Q: The target is a bacterial ferrous iron transporter FeoA-like domain-containing protein.

Target sequence: MERPLAFADQGSTVRISGIKLKRQDTVHHLENLGFVEGGEVRVVADQLGNLIVEIKGSRVAINRATAMKVMVS

Starting minibinder sequence: QRLLKSENSDIIVYIEAGEGMLAVRIKDGKFIFLRPDGSEEVFENLEEFMKFVREELREEFKLTEKDIEEVENILSQFQ

Predicted starting complex, target first:
Amino acid sequence: MERPLAFADQGSTVRISGIKLKRQDTVHHLENLGFVEGGEVRVVADQLGNLIVEIKGSRVAINRATAMKVMVS
Amino acid sequence: QRLLKSENSDIIVYIEAGEGMLAVRIKDGKFIFLRPDGSEEVFENLEEFMKFVREELREEFKLTEKDIEEVENILSQFQ
Repeated sequence: MERPLAFADQGSTVRISGIKLKRQDTVHHLENLGFVEGGEVRVVADQLGNLIVEIKGSRVAINRATAMKVMVS
Repeated sequence: QRLLKSENSDIIVYIEAGEGMLAVRIKDGKFIFLRPDGSEEVFENLEEFMKFVREELREEFKLTEKDIEEVENILSQFQ
């Protein structure tokens, strides 16, 4: 059911289901930006899974490796 | 990408690389390295930031040459 954020289509809005990153300081940073379960993320730009997203009204860029570990449903 | 260059005058870029995540704020053409302890280090352009990556961050984060190239490629999109 869940899939990586990296696979979300440009222009779509998806909901965060979880984060599979191992480092808790990194997870904490992402959660503070709004990458929490149920949070909405709009994909603004996508280049081979390197994303610019809009979350909580802010624009955040994440690379493909990170986007592969942010899970959405 | 024209949108990235003309509309993103203040953005934070998170790049998972090596054994960690690089947090770089790009504001007014400058590159600001953000550490978890709240400290910041400001670089006037991408070339100066990438010198810092190669000289100071490579061993700290165990970055391969491929990691460093990816970081540069990603950040170059925001110039």

A: Every structure and binding outcome here is a computed prediction, not a measurement.

Q: For the first round, tell me what I11A in the binder does to affinity for the target.

A: It lowers the predicted affinity. Ile11, on the binder's first strand, loses most of its hydrophobic side chain. Neither version can be placed reliably on the target, so contacts cannot explain the drop. The starting design remains the template, the best design so far and the base for the next substitution.

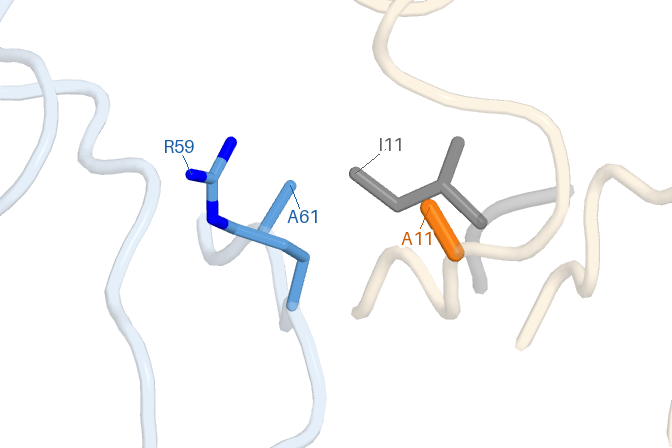
I11A near target Arg59 and Ala61, with the old side chain gray, the new one orange and target residues blue. These views use one predicted model apiece and draw its polar contacts as dashes; the description keeps to bonds found in a majority of the models.

Q: Is the variant with Y14A and I15M worse at binding than the template?

A: No, it is predicted to be far better, and it becomes the template. The binder now has a defined placement, with the backbone of its first-strand Ala14 hydrogen-bonded to that of target Ala61. Binder Met15 makes no consistent contact. Removing the bulky tyrosine may let the strands approach and pair, though neither substitution can be credited separately.

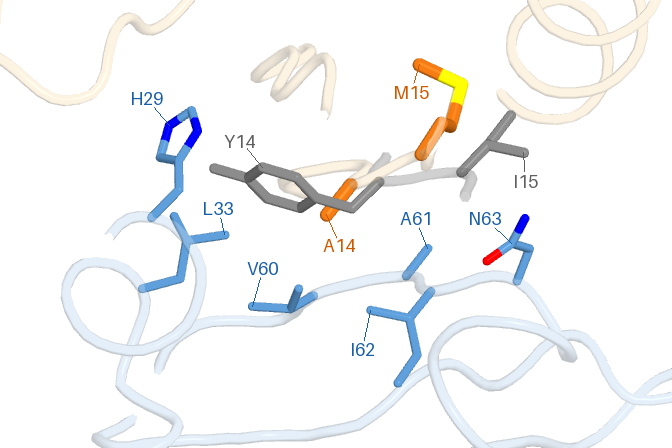
Y14A and I15M with target His29, Leu33 and Val60 through Asn63.

Q: What would you expect if I11V were applied to this template?

A: Expect weaker binding, so Ile11 stays. That binder residue rests against target Ile52, Arg59, Val60 and Ala61, whereas valine keeps only Arg59 and Val60. Binder Met15 gains contact with target Asn63, but that does not compensate. Isoleucine's extra carbon probably helps it cover the target's strands.

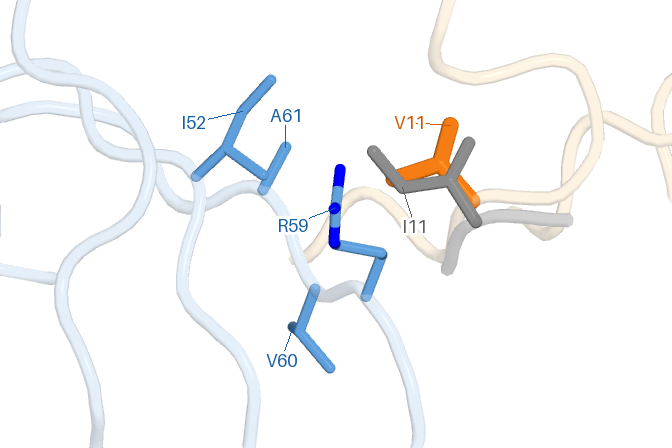
I11V with target Ile52, Arg59, Val60 and Ala61.

Q: Determine whether binding rises after R35Y.

A: No, predicted binding falls, and the template keeps Arg35. On the binder's third strand, arginine and tyrosine both just graze target His29. An aromatic ring replaces a flexible, positive side chain, but the contacts do not show why that hurts.

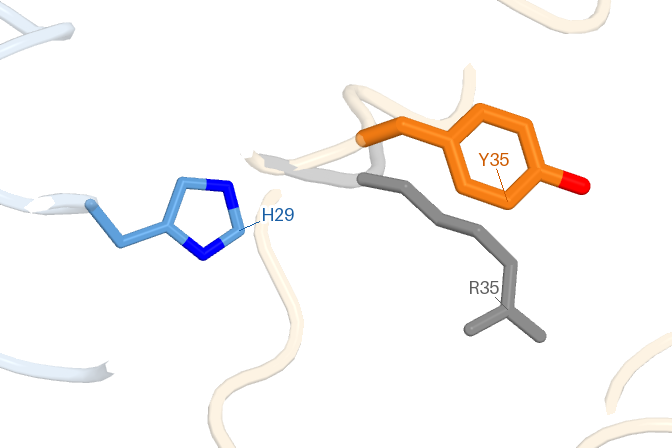
R35Y beside target His29.

Q: Suppose the next round introduces E16N. What happens to binding?

A: Modelled binding stays about the same. Glu16, on the binder's first strand, only brushes target Leu21, Asn63, Ala65 and Thr66. Asparagine settles against Ala65 and Thr66 and makes hydrogen bonds involving backbone with Asn63 and Thr66, while binder Ala14 adds a backbone bond to Asn63. The cost of taking polar groups out of water may offset these gains. The template keeps Glu16.

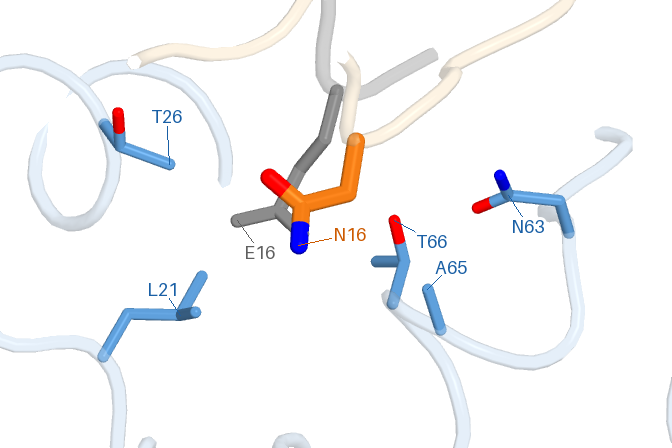
E16N with target Leu21, Thr26, Asn63, Ala65 and Thr66.

Q: If M21N were the only difference from the template, would binding remain the same?

A: No, it is predicted to decrease sharply, so the template stands. Met21, on the binder's second strand, lies against Thr26, His29 and Leu30 of a target helix. Asparagine keeps Thr26 and forms a hydrogen bond involving backbone with His29, but loses Leu30. A short polar amide seems a poor replacement for hydrophobic packing here.

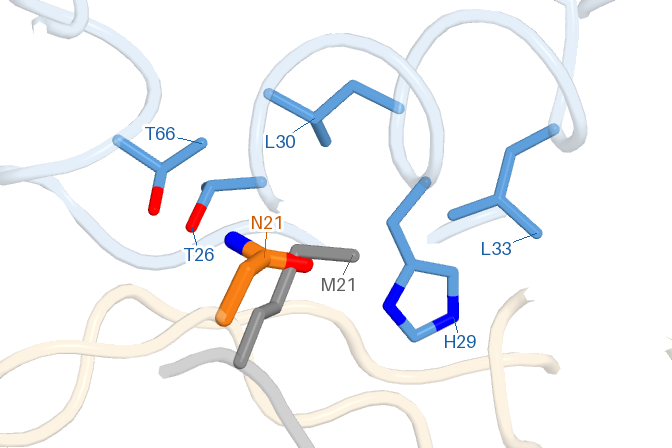
M21N with target Thr26, His29, Leu30, Leu33 and Thr66.

Q: Tell me what D10N does to affinity.

A: It lowers the computed affinity and is not kept. Asp10, on the binder's first strand, has only marginal contact with target Arg59, as does asparagine. Losing a negative charge near that arginine could weaken a longer-range attraction, though the contacts themselves show no difference.

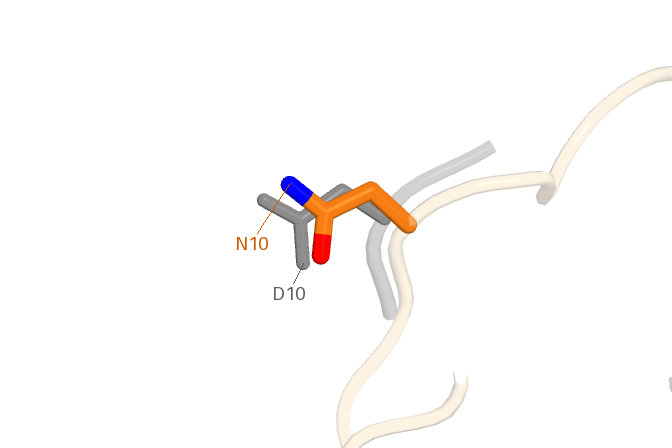
D10N, with no target residue close enough to be drawn.

Q: Is the D10P variant worse at binding than the template?

A: Yes, it is predicted to be worse, so Asp10 stays. Where aspartate only skims target Arg59, proline sits against Arg59 and Ala61, and binder Ala14, Met15 and Glu16 gain interactions with target Asn63. However, binder Ile11 loses target Ile52 and Ala61, and binder Ile12 loses its backbone hydrogen bond with Arg59. Proline removes the charge, as asparagine does, and its rigid ring may also distort the strand pairing.

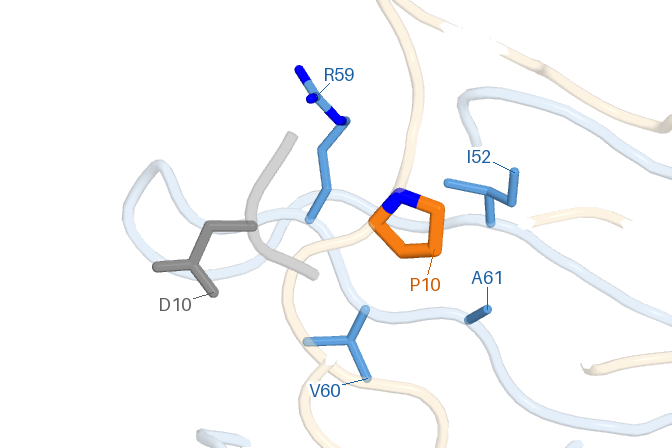
D10P, with the old binder laid onto the new pose, near target Ile52, Arg59, Val60 and Ala61.

Q: What would you expect from E47D?

A: Expect roughly unchanged binding. This position on the binder's first helix has no lasting contact with the target in either form, and the shorter side chain carries the same charge. The template retains Glu47.

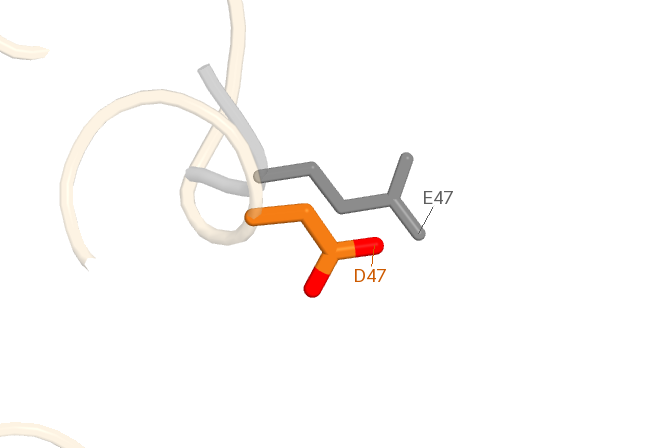
E47D, with no target residue near enough to appear.

Q: Determine whether binding rises after M21L.

A: Yes, predicted binding rises, and this variant becomes the template. Binder Leu21 meets the same target residues as methionine, Thr26, His29 and Leu30, and binder Met15 picks up target Asn63. Unlike asparagine, leucine keeps the position hydrophobic. Being branched and less flexible than methionine, it may fit the helix more snugly or give up less freedom on binding.

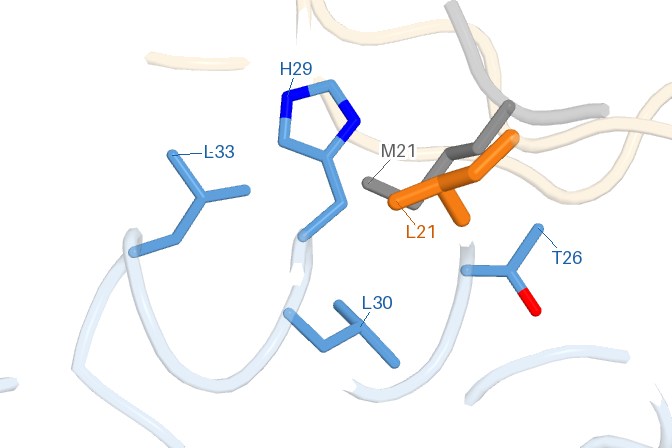
M21L with target Thr26, His29, Leu30 and Leu33.

Q: Suppose A14L and R35K come in together. What happens to binding?

A: Predicted binding decreases greatly, and neither is kept. In the template, Ala14 pairs with the backbone of target Ala61 and Arg35 grazes target His29, but the variant has no dependable placement. Since lysine preserves the charge, crowding by leucine seems the likelier cause. That would fit the uncertain placement with binder Tyr14, although this round does not separate the substitutions.

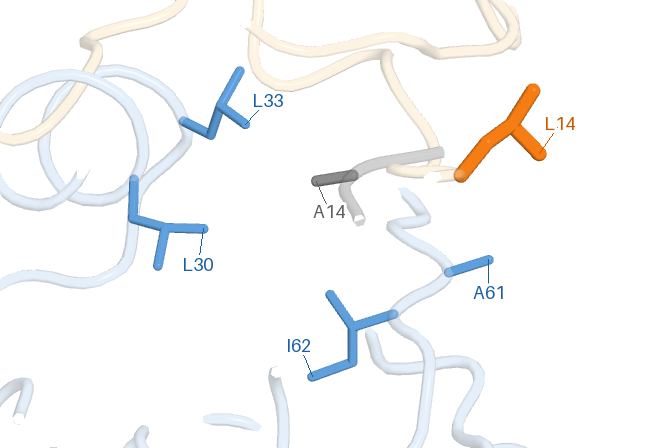
A14L, with the variant laid onto the earlier design's pose, near target Leu30, Leu33, Ala61 and Ile62.

Q: If I12L and P36Y were the only differences from the template, would binding remain the same?

A: No, modelled binding would drop steeply, so the template is unchanged. Binder Ile12 lies against target Leu33 and Val60 and pairs its backbone with Arg59 and Ala61. Pro36, in a binder loop, rests on target His29 and makes a hydrogen bond involving backbone with Asn32. With both replaced, the binder's position becomes uncertain. Altered branching on the strand, a large ring in the loop, or both could be responsible.

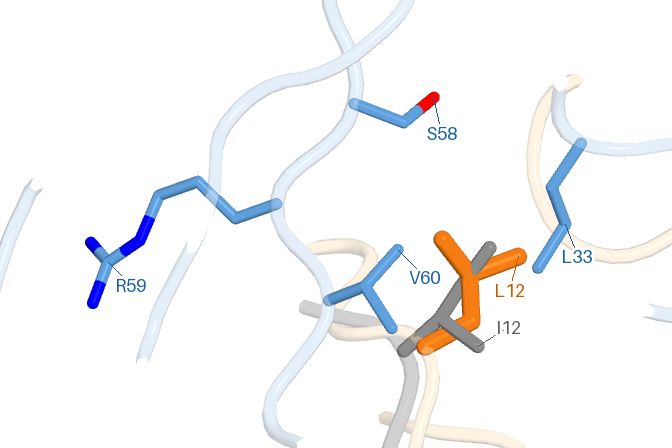
I12L with target Leu33, Ser58, Arg59 and Val60.

Q: Tell me what L4F with R35P does to affinity.

A: The pair lowers predicted affinity and is set aside. Binder loop residue Leu4 contacts target Gln47, while phenylalanine meets Ala45 and Ile52 instead. Binder Pro35, like arginine, hardly reaches target His29, and binder Ile12 loses its packing with target Leu33. Either the larger ring or a proline within the third strand might shift the binder away from that hydrophobic contact.

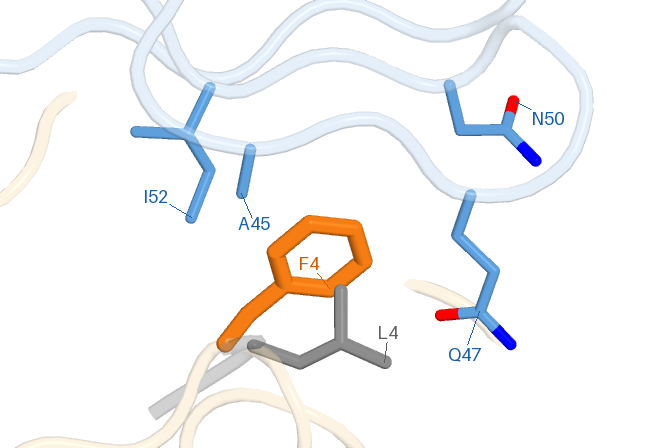
L4F with target Ala45, Gln47, Asn50 and Ile52.

Q: Is the variant with S6Y and P36H worse at binding than the template?

A: Yes, it is predicted to be far worse, and neither substitution carries forward. Ser6, in a binder loop, has no regular target contact, whereas Pro36 engages target His29 and Asn32. The variant cannot be positioned with confidence. Both rounds that replace Pro36 end this way, suggesting that its compact ring matters, but each includes another substitution.

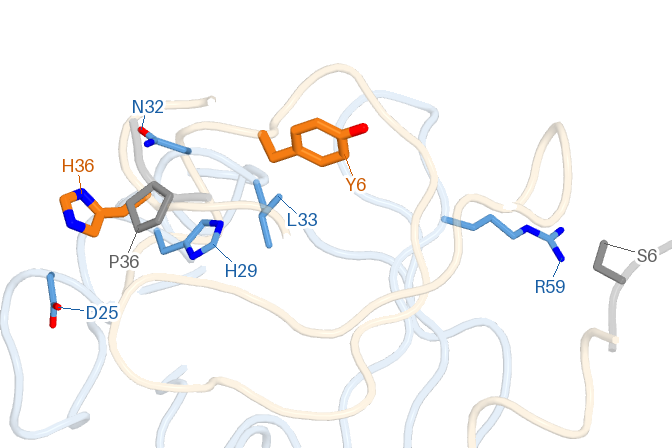
S6Y and P36H, with the variant laid onto the earlier design's pose, near target Asp25, His29, Asn32, Leu33 and Arg59.

Q: What would you expect if I74F were applied?

A: Expect stronger binding, probably, and this becomes the template. Ile74, on the binder's second helix, scarcely reaches target Asn63. Phenylalanine lies across target Asn50, Ala61, Ile62 and Asn63, apparently filling space that isoleucine leaves open. Other contacts shift too: binder Ile11 gains target Val60 and binder Glu16 gains target Leu21, while binder Ile12 and Val13 lose their packing with Val60 and Ala61, respectively.

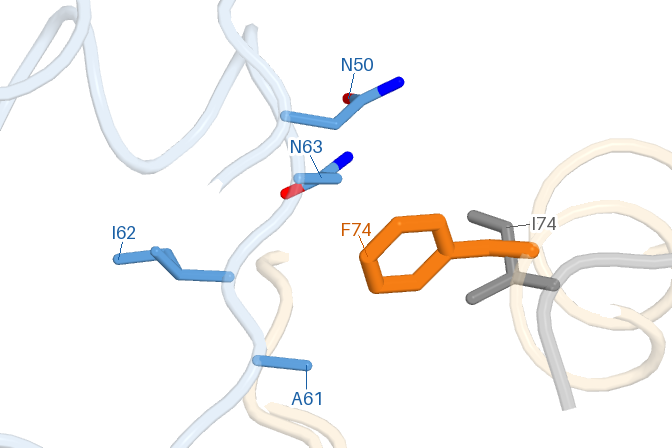
I74F with target Asn50, Ala61, Ile62 and Asn63.

Q: Determine whether binding rises after L3W.

A: No, computed binding falls a long way, so Leu3 stays. This binder loop residue makes only glancing contact with target Ile52, and with tryptophan no reliable complex emerges. The large indole may simply not fit, though there are no new contacts to confirm that.

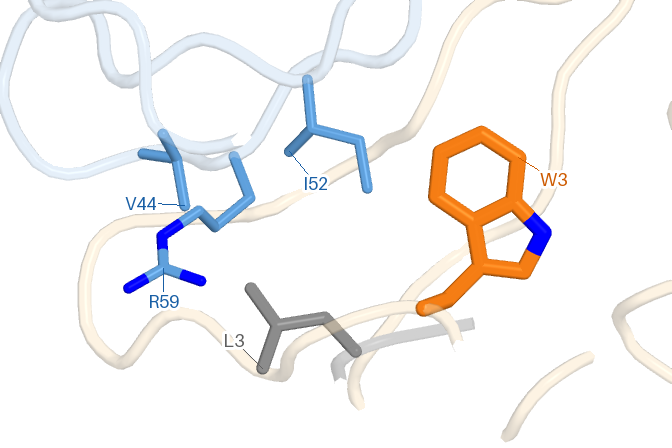
L3W, with the variant laid onto the earlier design's pose, near target Val44, Ile52 and Arg59.

Q: Suppose I12M is introduced. What happens to binding?

A: Predicted binding stays roughly level, and the template keeps Ile12. Methionine preserves the contact with target Leu33 and the backbone hydrogen bonds with Arg59 and Ala61, and it also reaches Val60. With the pairing and hydrophobic contact intact, that addition seems to count for little.

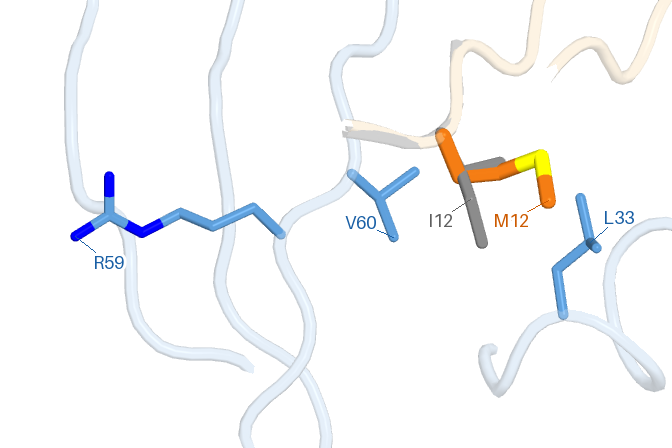
I12M with target Leu33, Arg59 and Val60.

Q: Which design is best overall?

A: The one carrying Y14A, I15M, M21L and I74F, which is predicted to bind far better than the start and has a confidently modelled interface.

Its sequence is: QRLLKSENSDIIVAMEAGEGLLAVRIKDGKFIFLRPDGSEEVFENLEEFMKFVREELREEFKLTEKDIEEVENFLSQFQ

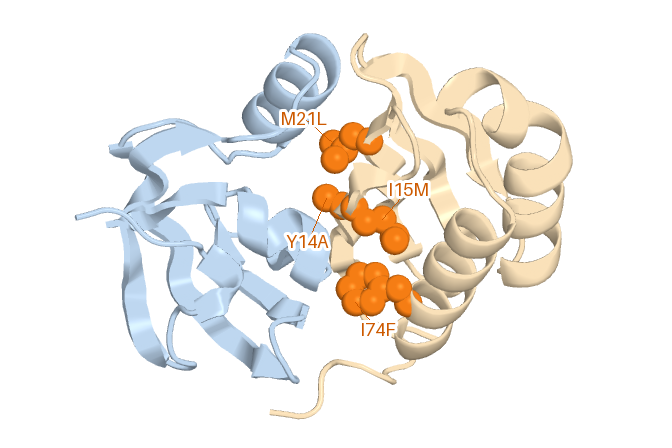
The whole final complex, with the target pale blue, the binder pale orange and side chains that differ from the start as orange spheres.

Q: What does this target want from a binder?

A: The predictions favor a binder strand that pairs with the backbone of target Arg59 and Ala61, here through Ile12 and Ala14. On that strand, position 11 does best with isoleucine, which spans target Ile52 and Arg59 through Ala61. Position 12 accepts isoleucine or methionine against target Leu33, and position 14 probably needs to be small.

They also favor hydrophobic packing around the strand: binder Leu21 against target Thr26, His29 and Leu30, and binder Phe74 over target Asn50 and Ala61 through Asn63. Binder Pro36, against target His29, looks worth preserving, as do binder Asp10 and Arg35 despite their faint contacts. Binder Glu16 forms a salt bridge with target Lys69 in the final model, although asparagine does about as well in an earlier template.

The predictions disfavor shortening binder position 11, a short polar residue at 21, asparagine or proline at 10, tyrosine at 35 and tryptophan at 3. Bulk at 14 and aromatic replacements for Pro36 also look unfavorable, though that evidence comes only from paired substitutions.